The target is PqqD from Alphaproteobacteria, a small protein involved in making the cofactor pyrroloquinoline quinone.

Target sequence: MIRQSKFVFVVANQDIVFEEFDGEYVILNLASGEYHAVDGSAALIWKLLMDGVCPKSILDTFEAHPNLRVNQIEAFVANLVSKGLIKASDGLDDKVLPNDGKAELLALTTAPKTDMFDDLADLILADPIHDVEEEAGWPVRKPE

The site combines a sheet surface, made of the target's Val17, Phe21, Val26, Leu28 and Tyr35, with a loop and helix region around its Leu120 and Leu123. Acidic residues, including Glu24, Asp39 and Asp119, border this hydrophobic ground. The starting design, an 83-residue helical minibinder, meets it mainly through helix 3.

Starting sequence: SREEIKEEMIQIIYSRLFLAKILEKFSEDREELRQVIERLERLLEEVEGKDLDDEEYEELYNEIIKAMLRVLFLIRKLEKENQ

In silico complex, binder last:
């Protein structure tokens, strides 16, 4: 699947939001309240994927990579899909992997991973009227 | 309706303010959290005090989401520093 040409990855749906801070990413699933910390090798790959870079060109960089194997990158991307963070899109033009992006990929030394956290899911998803009445007294409206 | 959208934005802002204020109590990095709290309070004032068009709504929604993501980032940053 990842080796097929002519597709890009996009966020899986409108509930997946993300932002970059100090070269790292936080990805939040608004539906589940789960969030993911993304740094190091994973941050670079996430950035390139979300920029619309051809996934095959990213993987090709790891065919003879000095530190990492292509199956580690494939597993990472497959994990992003299985977690519902990204999906393939075949209606968009892919972008060429820039030379500086290739150099950054070649410099990677650690396998990409994300850390998932659900410790705040209750607060992210809660009916604030119930929490407010018991703890803080904030007026909030119920979800639809 | 725009009133329903406005009410949803207010609920989102309150929820995020609550989370940010909890984290400020337990954070060594209080200045960054204080800045996020102030941003969320200003966003709440803008939403409550304005009749928003679609473009203004999208901009404020994106700012609310960015502020929430900043809080989550600061949580993980603080957890790394405490290990």

All structures and binding effects here are computed, with none measured. Each variant is compared with the working design, the best so far.

## Binder position 11

With asparagine in place of Gln11, predicted binding is unchanged. The glutamine, on helix 1, has no steady target contact. The shorter amide meets the target's Pro128 as the binder shifts, but that brings no evident gain, and the starting design stays.

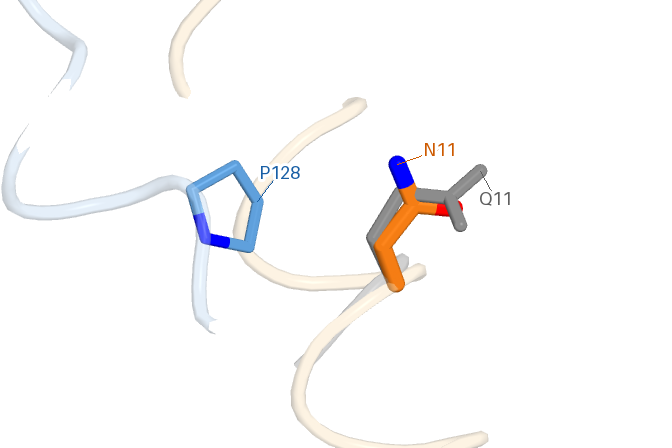
Asparagine in place of Gln11 near target Pro128, with the old binder laid onto the new pose (old side chain gray, new orange, target blue). The close-ups each come from a single predicted structure, whose polar contacts are dashed; the description keeps to bonds found in a majority of the models.

## Binder position 73

Serine in place of Phe73 makes predicted binding weaker. The phenyl ring on helix 3 lies across the target's Phe21, Asp22, Glu24 and Val26, whereas serine, in a shifted pose, reaches only Phe21. A small polar group probably leaves too much of this patch uncovered, and we keep phenylalanine.

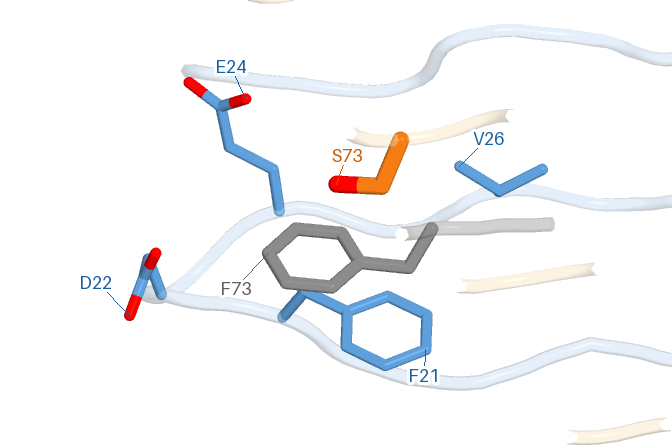
Serine in place of Phe73, with target Phe21, Asp22, Glu24 and Val26.

## Binder position 66

Arginine in place of Lys66 has a neutral predicted effect. The pose moves, but both long, positively charged side chains rest against the target's Glu19. They appear to do the same job on this part of helix 3, so lysine stays.

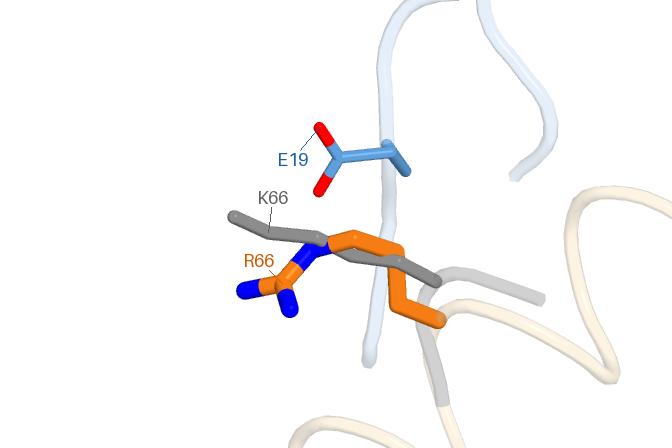
Arginine in place of Lys66, beside target Glu19.

## Binder position 7

Putting aspartate in place of Glu7 leaves predicted affinity unchanged. The edit shortens a helix 1 side chain while keeping its charge. Although the binder shifts, neither acid makes a lasting contact with the target, and the edit is set aside.

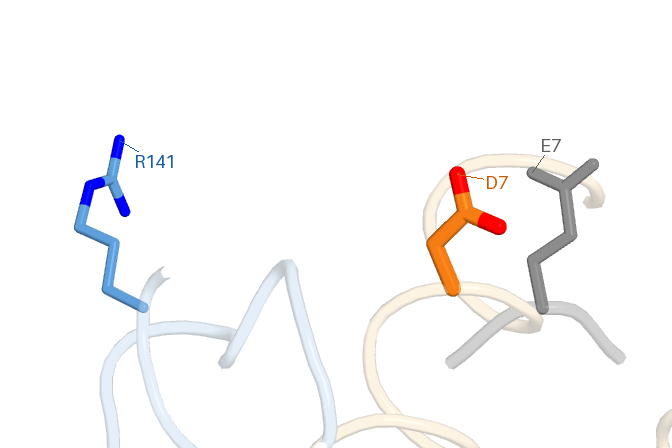
Aspartate in place of Glu7, with target Arg141.

## Binder position 14

For methionine in place of Tyr14, predicted binding is about the same. The tyrosine on helix 1 has no steady partner at this stage, while methionine reaches the target's Pro139 and Arg141. Meanwhile the binder's Glu79 comes close to the target's Asp119, and repulsion between these acids may offset the new packing. Tyrosine stays.

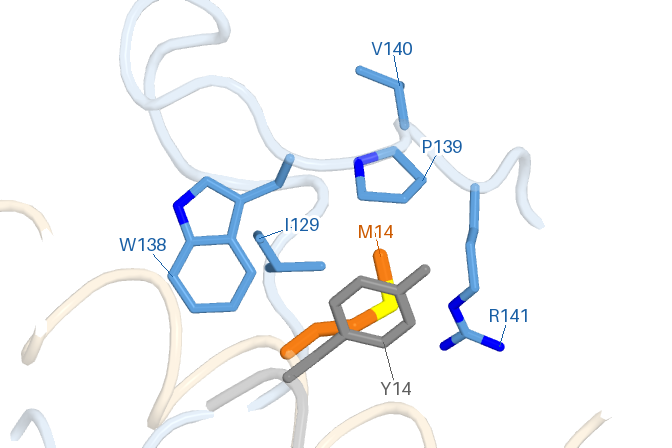
Methionine in place of Tyr14, with target Ile129, Trp138, Pro139, Val140 and Arg141.

## Binder position 21

Isoleucine in place of Lys21 makes no difference to predicted binding. This trades a charge on helix 1 for a branched hydrocarbon, and the pose shifts, but neither residue holds a target contact. The added hydrophobic surface seems to have nothing to bury itself against, so we keep lysine.

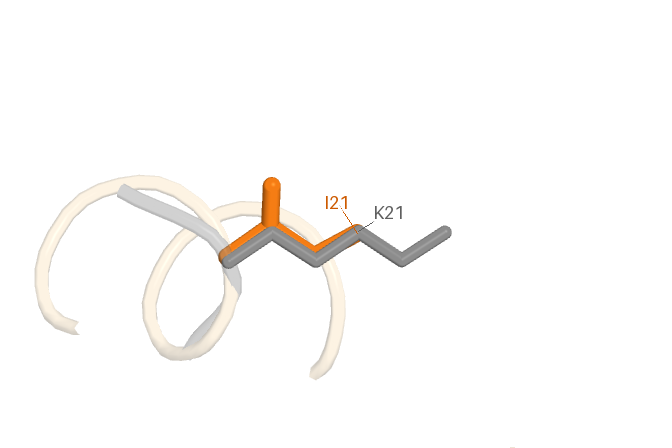
Isoleucine in place of Lys21, with the old binder laid onto the new pose and no target residue close enough to draw.

## Binder position 69

With tryptophan in place of Leu69, predicted affinity decreases sharply. Leucine sits in the middle of the helix 3 interface, among the target's Val17, Phe18, Glu19, Phe21 and Val26. The variant cannot be placed on the target with confidence, so its contacts are unknown. Most likely the rigid indole is too bulky for this hollow, and leucine stays.

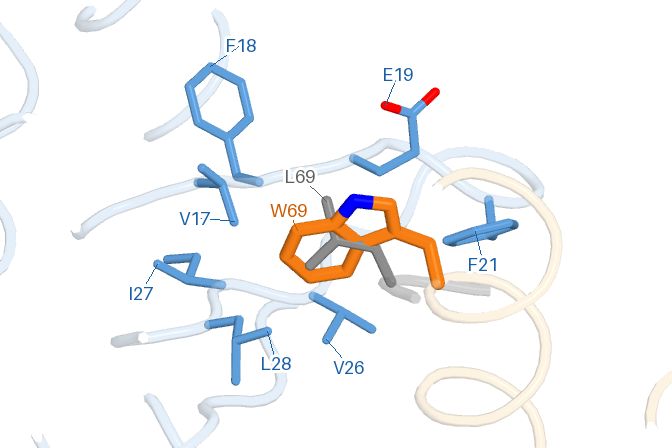
Tryptophan in place of Leu69, with target Val17, Phe18, Glu19, Phe21, Val26, Ile27 and Leu28.

## Binder position 61

Isoleucine in place of Tyr61 makes predicted binding stronger. The tyrosine on helix 3 only grazes the target's Leu30, and isoleucine has no steady target contact, so any benefit is presumably indirect. As the binder resettles, its Met9 picks up Leu30, its Ile65 lets go of that residue, and its Leu69 reaches the target's Leu28. Removing the ring may allow a better seating of the helices. This variant becomes the working design.

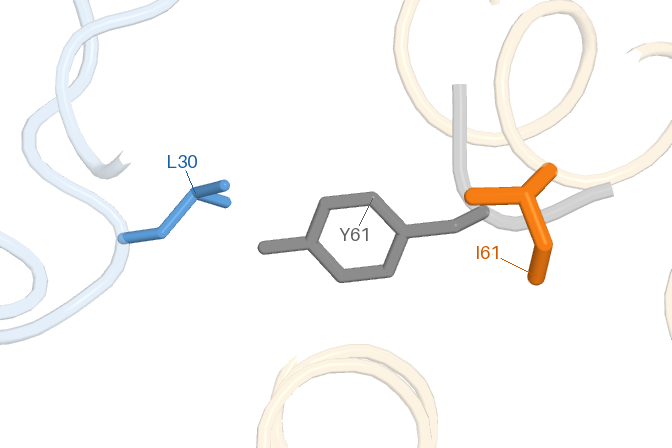
Isoleucine in place of Tyr61, near target Leu30.

## Binder position 4

Predicted binding is unchanged with arginine in place of Glu4. The pose shifts, but neither side chain engages the target from this spot near the start of helix 1. Even reversing the charge seems to matter little without a partner, and the edit is dropped.

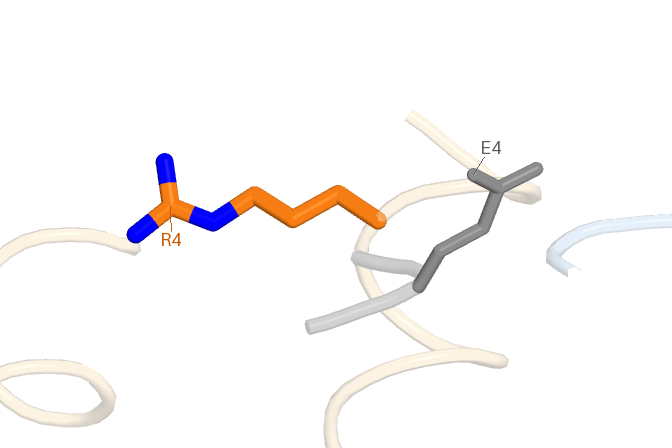
Arginine in place of Glu4, with the old binder laid onto the new pose and no target residue close enough to draw.

## Binder position 73 again

Tyrosine in place of Phe73 leaves predicted affinity about where it was. In a shifted pose, the ring still covers the target's Phe21, Glu24 and Val26, and a hydrogen bond replaces the packing against Asp22. That bond may only repay the cost of taking the polar groups out of water. Phenylalanine stays.

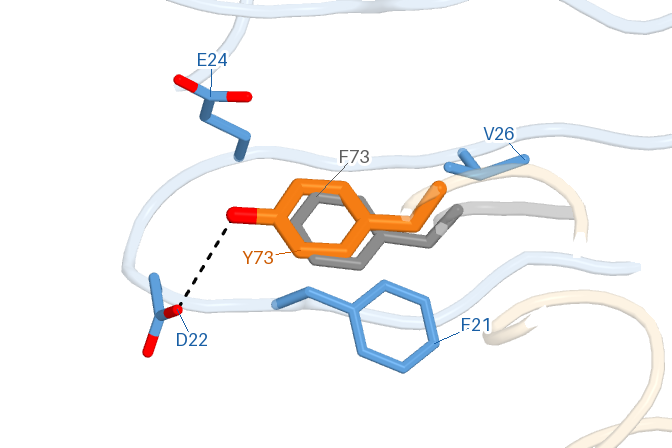
Tyrosine in place of Phe73, with target Phe21, Asp22, Glu24 and Val26.

## Binder position 72

The predicted effect of glutamate in place of Leu72 is strongly negative. From helix 3, leucine presses into the target's Val26, Leu28 and Tyr35, whereas the variant has no reliable bound position. Burying a carboxylate against such a nonpolar surface is costly, which probably explains the loss. We keep leucine.

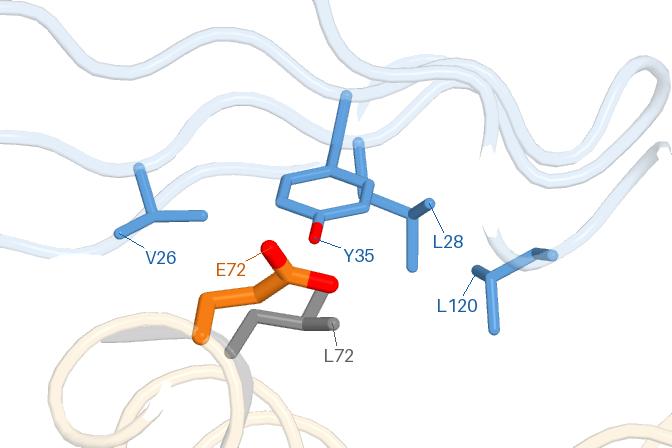
Glutamate in place of Leu72, with target Val26, Leu28, Tyr35 and Leu120, and the variant laid onto the earlier design's pose.

## Binder position 70

With isoleucine in place of Arg70, predicted binding is much weaker, although both helix 3 side chains touch the target's Phe21. The pose changes: the binder's Met9 loses the target's Leu30 and its Phe73 loses Asp22, while its Tyr14 gains Leu30 and its Lys21 pairs with Asp122.

These exchanges do not explain so large a drop. Arginine's reach or charge may suit a ring with acidic neighbours, and it stays.

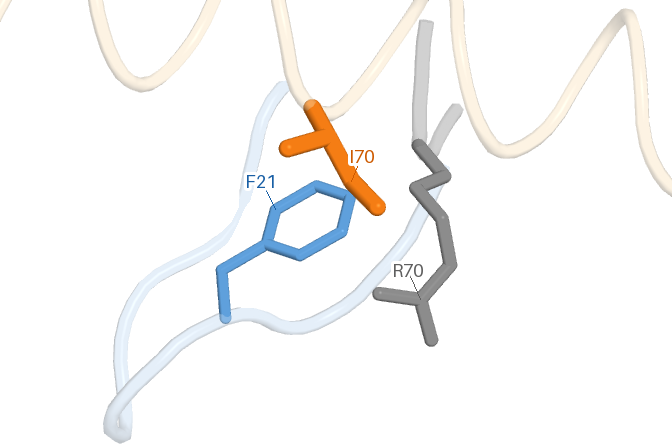
Isoleucine in place of Arg70, beside target Phe21.

## Returning to binder position 73

Leucine in place of Phe73 greatly reduces predicted binding. It keeps the target's Phe21 and Val26 but gives up Asp22 and Glu24. As the pose moves, the binder's Lys66 settles against the target's Glu19 and its Met9 leaves Leu30.

Taken with serine and tyrosine, this suggests that the patch needs a broad, flat ring, and that hydrophobicity alone is insufficient. The contacts do not say why leucine's penalty is larger than serine's, which arose in an earlier design. Phenylalanine remains.

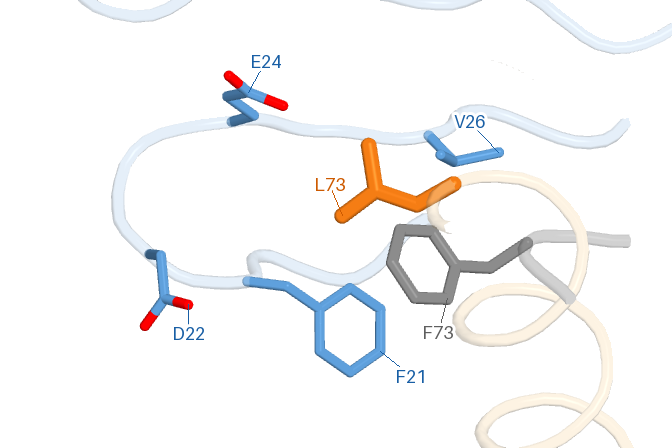
Leucine in place of Phe73, with target Phe21, Asp22, Glu24 and Val26.

## Binder position 69 again

Methionine in place of Leu69 has a neutral predicted effect. It touches the same target residues as leucine, including Leu28, probably because its flexible chain can follow the same hollow. With a shift in pose, the binder's Ile13 gains the target's Pro128 and Ile129, and its Leu17 gains Leu123, while its Met9 loses Leu30 and its Ile65 loses Val17. These trades appear to balance, and leucine stays.

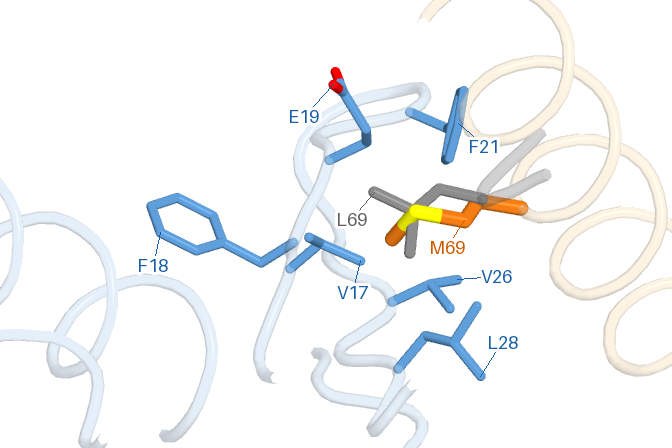
Methionine in place of Leu69, with target Val17, Phe18, Glu19, Phe21, Val26 and Leu28.

## Returning to binder position 69

Predicted affinity decreases steeply with phenylalanine in place of Leu69. Leucine's packing across the target's strands, from Val17 to Leu28, gives way to a complex that cannot be modelled with confidence. Since methionine is tolerated and neither aromatic is, the hollow seems to accept a pliable aliphatic chain but lack room for a ring. The edit is dropped.

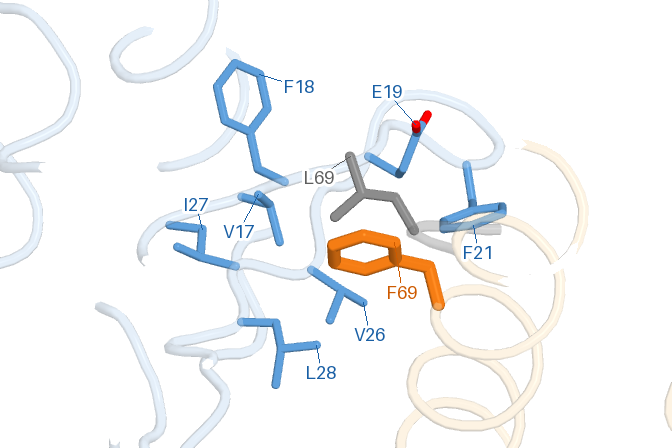
Phenylalanine in place of Leu69, with target Val17, Phe18, Glu19, Phe21, Val26, Ile27 and Leu28.

## Binder position 11 again

With methionine in place of Gln11, predicted binding is improved. Glutamine has no steady contact, and methionine only brushes the target's Leu30, but the binder resettles. Its Ile10 meets the target's Ile129, its Tyr14 takes over Leu30 from Met9, and its Lys21 forms a salt bridge with Asp122.

Asparagine was neutral here, so a nonpolar side chain may help seat helix 1. The Tyr14 and Lys21 contacts also appeared with isoleucine at position 70, so they alone do not guarantee a gain. This variant becomes the working design.

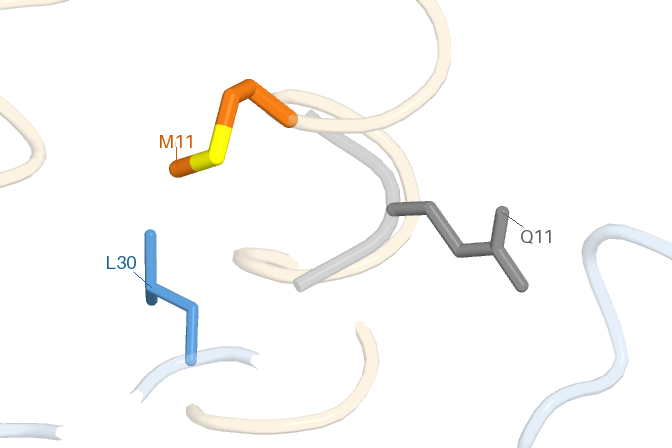
Methionine in place of Gln11 near target Leu30, with the old binder laid onto the new pose.

## Binder position 72 again

Isoleucine in place of Leu72 has a negative predicted effect. It keeps the target's Val26, Leu28 and Tyr35 and even adds Leu120, but the pose shifts. The binder's Arg76 loses its hydrogen bond to the target's Tyr35 and its salt bridge with Asp119, and the binder's Glu79 approaches that same aspartate. Its Ile10 also leaves the target's Ile129.

Branching closer to the backbone may nudge helix 3 out of its preferred seating, so we keep leucine.

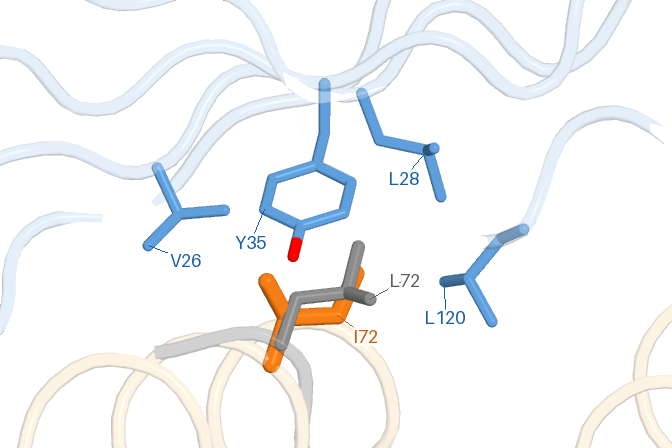
Isoleucine in place of Leu72, with target Val26, Leu28, Tyr35 and Leu120.

## What the target wants

The best design carries isoleucine in place of Tyr61 and methionine in place of Gln11. Its predicted binding is far stronger than the starting design's, and its interface is modelled with confidence.

Final sequence: SREEIKEEMIMIIYSRLFLAKILEKFSEDREELRQVIERLERLLEEVEGKDLDDEEYEELINEIIKAMLRVLFLIRKLEKENQ

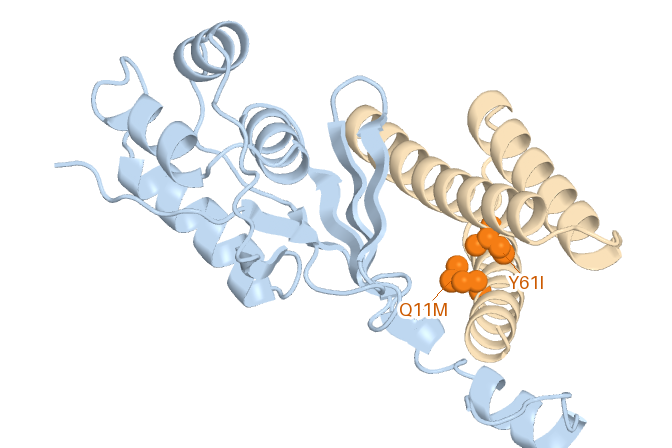
The whole final complex, with the target pale blue, the binder pale orange and the side chains that differ from the start as orange spheres.

The predictions favor a closely fitted helix 3 on the target's sheet. Binder position 69 suits leucine or methionine, position 72 prefers leucine, and position 73 needs a ring, either phenylalanine or tyrosine. Arg70 is worth keeping against the target's Phe21, while position 66 takes lysine or arginine. The binder's Arg76 pairs with the target's Asp119, and its Lys80 with Glu24 and Asp39, though neither was edited.

Helix 1 supplies a second, largely hydrophobic surface, covering the target's Leu120, Leu123, Ile129 and Trp138, with a salt bridge from the binder's Lys21 to Asp122. Both predicted gains come from nonpolar, nonaromatic side chains at positions 61 and 11, which hardly touch the target and probably act on the overall fit.

The predictions argue against rings at binder position 69, an acid or isoleucine at 72, isoleucine at 70, and serine or leucine at 73. Extra contacts alone are a poor guide, especially when they come with lost polar bonds or bring like charges together.